Side-chain recognition between a minibinder and a phage tail assembly protein

The target is a phage tail assembly protein from Gammaproteobacteria. Its site is mostly helical, with exposed nonpolar side chains bordered by charged ones. All structures and binding outcomes described here come from computation, and none from experiment.

Target sequence: MSQASDKTPSWMTLSSDSVMVALSKPVEMNGVVCDRLTLRAPTVRDVRAASAAGVGDDEQRELMLFASLAQISTKDLESMALKDYQRLQAGYFRLVQDDEL

The starting binder, 87 residues in three helices: SARLRRQIREVERALRRYRRKARRVRRFLEENFPAYFSEEGDAALEAPDAGERYKEHRKHWGAFIRALFTIVDLEQRKAELEAALAA

Folding the sequences together gives this model.
């Protein structure tokens, strides 16, 4: 069972300090159309900043966190296809190990 | 002071609870939503029922994310208590 969790989907490239996610529909990021996003591994500072920005709203906190980690605005992040947002959640999930948080 | 030490212990107990919860929910997600974790999962995210599975996934994902943010809030509280104790 744990062997299945060691493999990644075709749209995910996982490393020790980041995850790259290929998008099914490109997104405009800072005026440039991109077909992939990279989330860097979160630090305590990253998570605390997102927590403070979205008090009482865990969905907003998640959006703020992902936006910071991917260096994309929350507006552009919200414009992504739903399946691409799910890809980001999976990527983040792989970055956060049981023994890290 | 005895008050600060008691408060720190209470925060440490809460941290253990939420870390355990986060690990439990993470394992549940791994076991029940394989589309996120294997190369065979590509088709699952494209399936016609992906929207319905996303709704169920989102509930458990929400619990996972809430636990992670709670852990960070508790660590901050612990650090503040430790600073007060050292002062």
């Amino acid at each position: 069972m744990s062997q299945a969790s060691d493999k990644t989907p075709s749209w995910m490239t996982l490393s020790s300090d980041s995850v790259m996610v290929a998008l099914s529909k490109p997104v405009e990021m800072n005026g440039v159309v991109c077909d992939r996003l990279t989330l860097r591994a979160p630090t305590v500072r990253d998570v605390r900043a997102a927590s403070a920005a979205g008090v009482g709203d865990d969905e907003q906190r998640e959006l703020m966190l992902f936006a910071s980690l991917a260096q994309i605005s929350t507006k552009d992040l919200e414009s992504m296809a739903l399946k691409d947002y799910q890809r980001l959640q999976a990527g983040y999930f792989r970055l956060v190990q049981d023994d890290e948080l | 002071s005895a008050r600060l030490r008691r408060q720190i212990r209470e925060v440490e107990r809460a941290l253990r609870r939420y870390r355990r919860k986060a690990r439990r929910v993470r394992r549940f997600l791994e076991e029940n939503f394989p589309a996120y974790f294997s190369e065979e999962g590509d088709a699952a995210l494209e399936a016609p029922d992906a929207g319905e599975r996303y709704k169920e996934h989102r509930k458990h994902w929400g619990a996972f994310i809430r636990a992670l943010f709670t852990i960070v809030d508790l660590e901050q509280r612990k650090a503040e208590l430790e600073a007060a104790l050292a002062a």

Initially, binder residues R26, L29, E30, F37, W61 and F64 gather around target F93. The binder's second helix lies by target W11, K83 and R87, while its third runs past target E62 and D58 toward V47. Mutations always refer to the binder.

L29Y+V72A ranks about level with the start. Tyrosine rests against target F93 as leucine did, while the smaller alanine keeps target V47 but no longer reaches R48. The binder shifts, trading some contacts for others, and the start remains the best design so far.

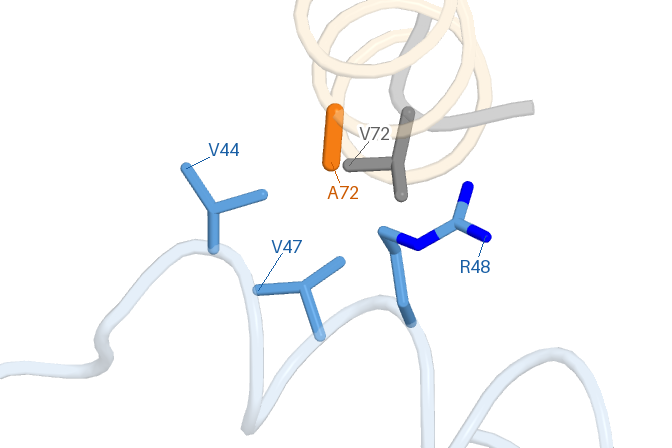
V72A, with the old side chain in gray, the new one in orange, and target V44, V47 and R48 in blue. Throughout, dashed lines are the polar contacts of just the one model drawn; the text follows the consensus of the predictions, so the two can differ.

L45V outperforms the start in silico and is carried forward. In the second helix, leucine touched target W11, whereas valine lies against target L82, K83 and Q86. Binder E39 also takes over from D42 in hydrogen bonding to target S10, so the benefit may come from a reseating of this whole region.

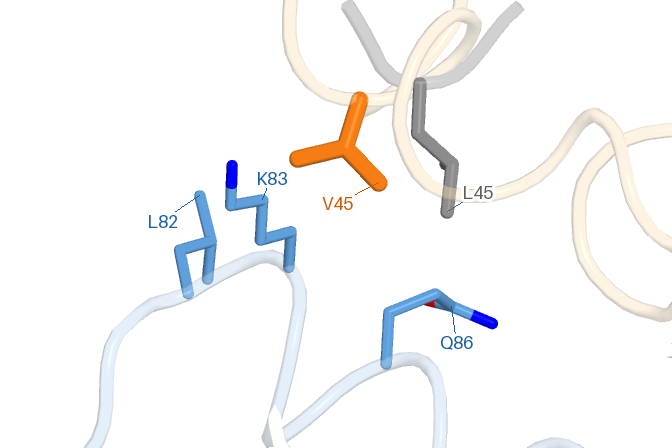
L45V beside target L82, K83 and Q86, with the old binder laid onto the new pose.

With G41L+Y54L+F69R+V72A, predicted affinity rises, making this the best design so far. Where glycine had no steady contact, L41 meets target W11, Q86 and R87. L54 gives up target L82, and A72 exchanges target R48 for V44. R69 loses several of phenylalanine's nonpolar contacts and hydrogen bonds to target S51, close to the like charge of target R61. The added packing at position 41 is a plausible cause, but the mutations are not tested separately.

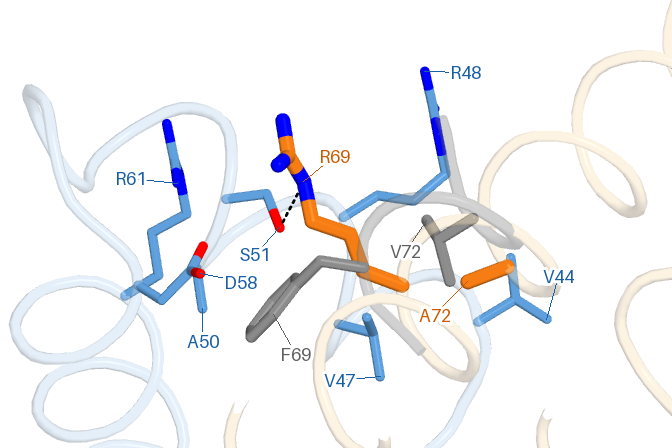
F69R and V72A near target V44, V47, R48, S51 and R61.

R26D+E39L ranks far lower than the best design so far, and the complex cannot be modelled reliably. Binder R26 lay against target F93 and Q97 and hydrogen bonded to both, while binder E39 bonded to target S10. Aspartate lacks arginine's reach and donor groups, and leucine's side chain cannot hydrogen bond, so either loss could be responsible.

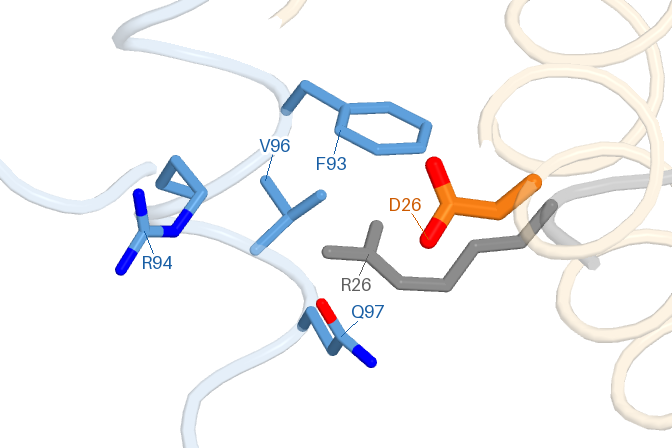
R26D laid onto the earlier design's pose, with target F93, R94, V96 and Q97.

The predicted effect of L29Y+E46K+H57N+E75D is strongly negative. Y29 still meets target F93, but K46 forfeits the salt bridge to target K83. N57 loses a faint contact with target Q86 and Q89, and the shortened D75 only grazes target V44. Small losses may be adding up, though the contacts single out no cause.

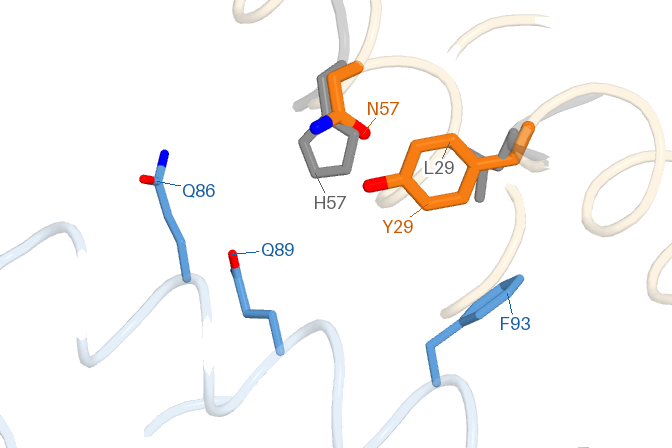
L29Y and H57N with target Q86, Q89 and F93.

S1N+F37L+V45L+K55I leaves predicted affinity about unchanged and is not kept. Binder positions 1 and 55 make no steady contact before or after. In the loop, L37 covers target A90 and F93 as phenylalanine did, suggesting that a ring is dispensable there. L45 adds contact with target Q86, while binder E46 loses its salt bridge.

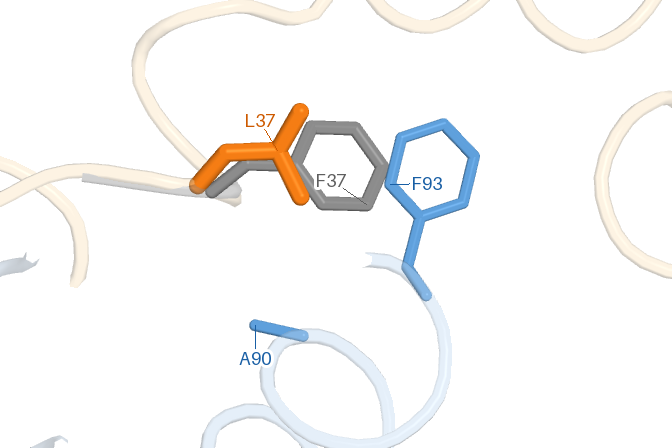
F37L beside target A90 and F93.

D73H ranks alongside the best design so far without replacing it. Aspartate's salt bridge to target R48 gives way to histidine's hydrogen bonds with target R48 and S51, apparently an even exchange of polar interactions.

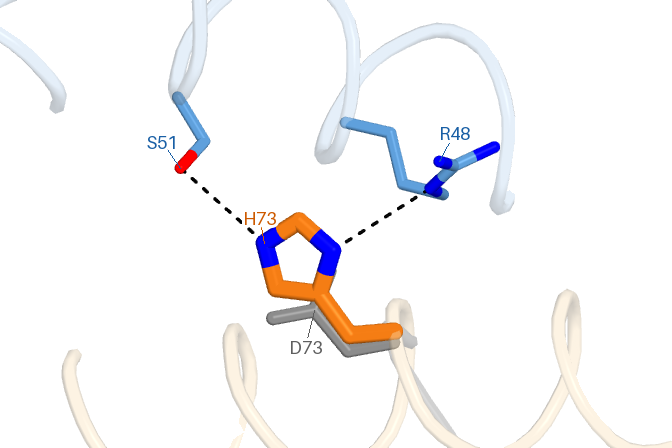
D73H with target R48 and S51.

D42Y+W61H underperforms severely in silico, leaving no dependable model of the complex. Binder D42 paired with target K83 and R87, while binder W61 hydrogen bonded to target E62 and lay against Q89, Y92 and F93. Tyrosine removes the charge and histidine offers a much smaller ring, and either could account for the fall.

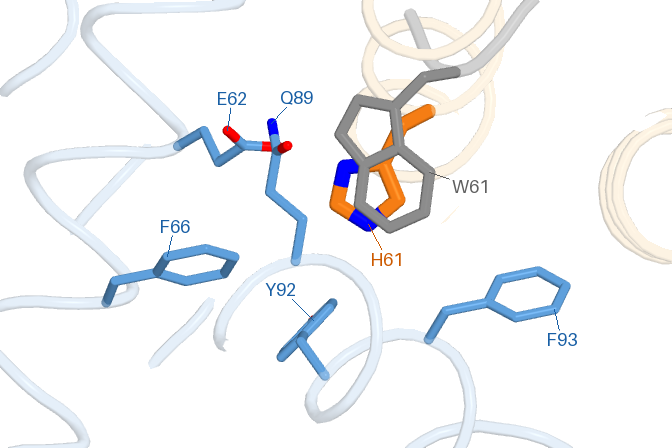
W61H among target E62, F66, Q89, Y92 and F93.

For E30Y, the predicted effect is neutral, so E30 stays. Tyrosine keeps the first helix's contact with target F93 and adds a hydrogen bond to the backbone of target S5. Binder F64 comes away from F93, which may offset the addition.

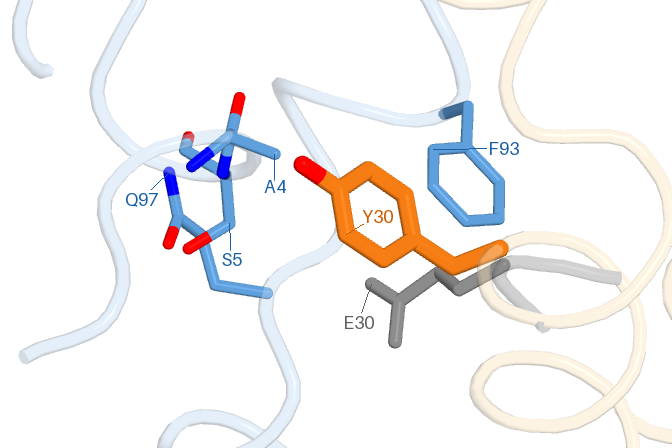
E30Y near target A4, S5, F93 and Q97.

E46K+H57F+F64Y+A87Q is expected neither to help nor to hurt, and is set aside. F57 brushes target Q89, Y64 keeps target F93 but loses V96, and binder position 87 stays out of contact. K46 again drops the salt bridge to target K83, and binder R58 loses its own to target E59, so both seem dispensable. Since L29Y also appears in a neutral design, the earlier fall with L29Y+E46K+H57N+E75D may owe more to H57N, E75D or the combination.

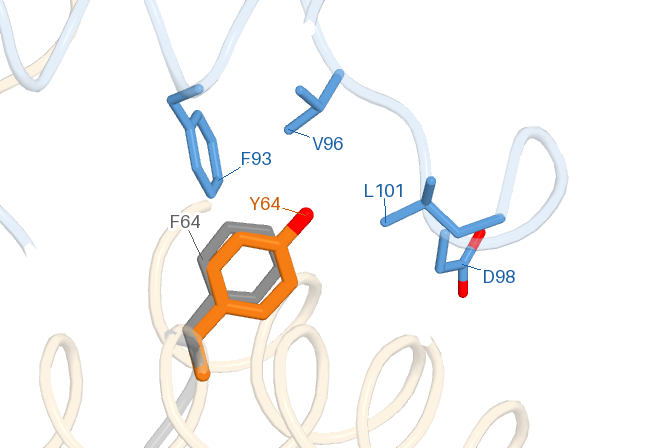
F64Y with target F93, V96, D98 and L101.

With F37K, predicted affinity falls sharply, and the binder can no longer be placed with confidence. Phenylalanine covered target A90 and F93. Because leucine is tolerated here, the likely problem is a charge set against a nonpolar patch.

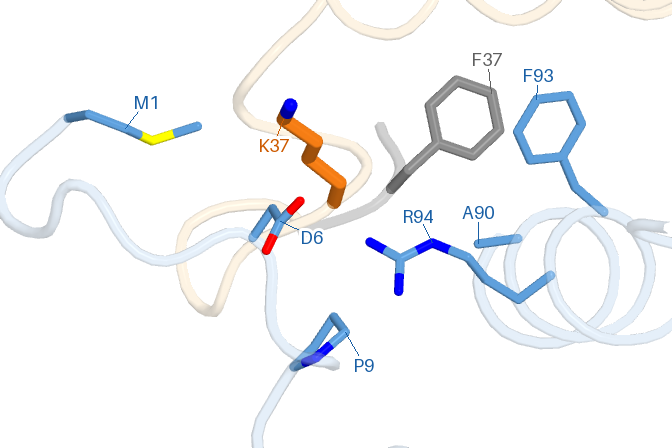
F37K near target P9, A90, F93 and R94.

R69N makes little difference to the ranking, and R69 is retained. Asparagine only skims target V47, S51 and R61. It gives up the hydrogen bond to S51 but also removes a positive charge beside R61, and these effects may cancel.

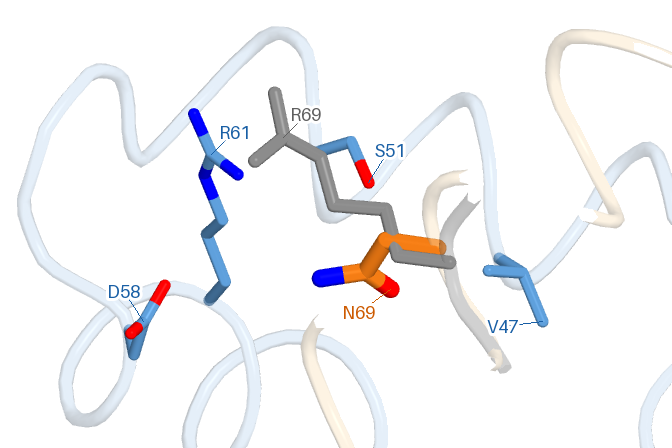
R69N with target V47, S51, D58 and R61.

W61R is expected to hurt binding greatly. Arginine forms a salt bridge with target E62 and still touches Q89, but loses target Y92 and F93. An ion pair apparently cannot replace tryptophan's broad contact with these aromatic residues.

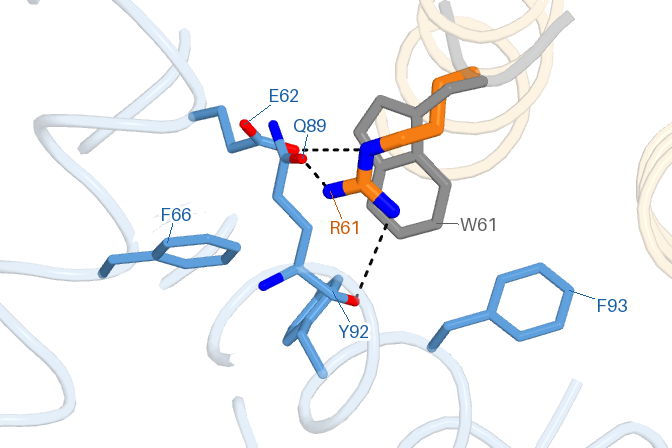
W61R among target E62, F66, Q89, Y92 and F93.

A22Y+R26H+Y36F+F64I ranks far below the best design so far. Y22 gains contacts with target V96 and L101, and F36 remains marginal. H26 keeps the hydrogen bond to the backbone of target F93 but loses the one to Q97, while I64 leaves target F93 and V96 altogether. Thinner packing around F93 may outweigh the gains, though no single mutation can be blamed.

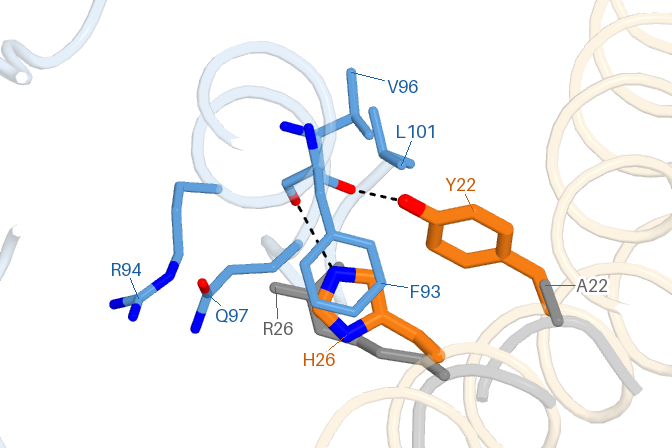
R26H and A22Y near target F93, V96, Q97 and L101.

D42I has a strongly negative predicted effect. Isoleucine still touches target K83, but the salt bridges to target K83 and R87 are gone. This single mutation suggests that the basic patch needs a complementary charge at binder position 42, and that packing alone is insufficient.

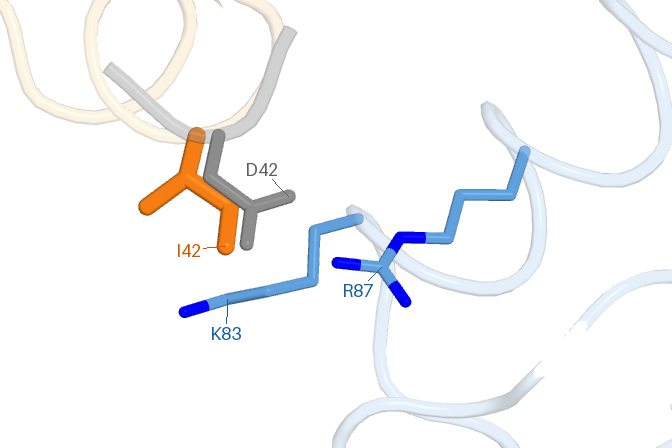
D42I beside target K83 and R87.

I65M+E75I ranks higher and is carried forward. In the third helix, flexible methionine keeps isoleucine's contact with target Y92 and also reaches E62. I75 meets target V44 as glutamate did, but offers it a nonpolar partner. Either mutation could supply the gain.

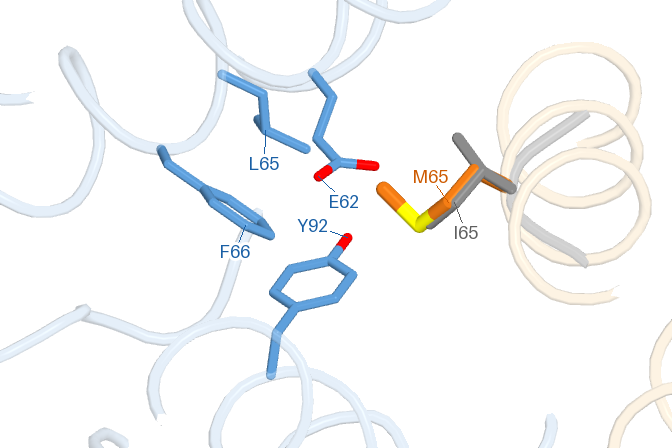
I65M with target E62, L65, F66 and Y92.

This design, G41L+L45V+Y54L+I65M+F69R+V72A+E75I, is the best overall and ranks far higher than the start.

Its sequence: SARLRRQIREVERALRRYRRKARRVRRFLEENFPAYFSEELDAAVEAPDAGERLKEHRKHWGAFMRALRTIADLIQRKAELEAALAA

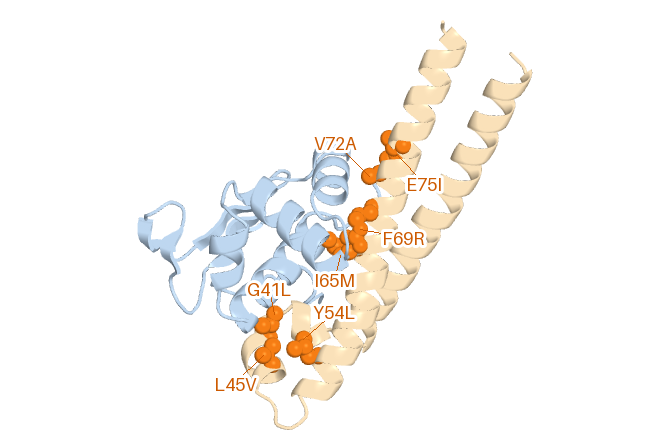
The whole final complex, with the target in pale blue, the binder in pale orange and side chains that differ from the start as orange spheres.

The predictions favor a binder that covers target F93 and its neighbors, with tryptophan at position 61 and a nonpolar residue, phenylalanine or leucine, at 37. They also favor aspartate at 42, facing target K83 and R87. Valine at 45 helps in the starting context, although leucine is tolerated later. Evidence from combined mutations supports L41, M65 and I75, and keeping R26, E39 and an aromatic residue at 64. Binder positions 30, 69 and 73 accept some variety. The changes to avoid are a positive charge at 37 or 61, where nonpolar packing appears to carry the interface, and removal of the negative charge at 42.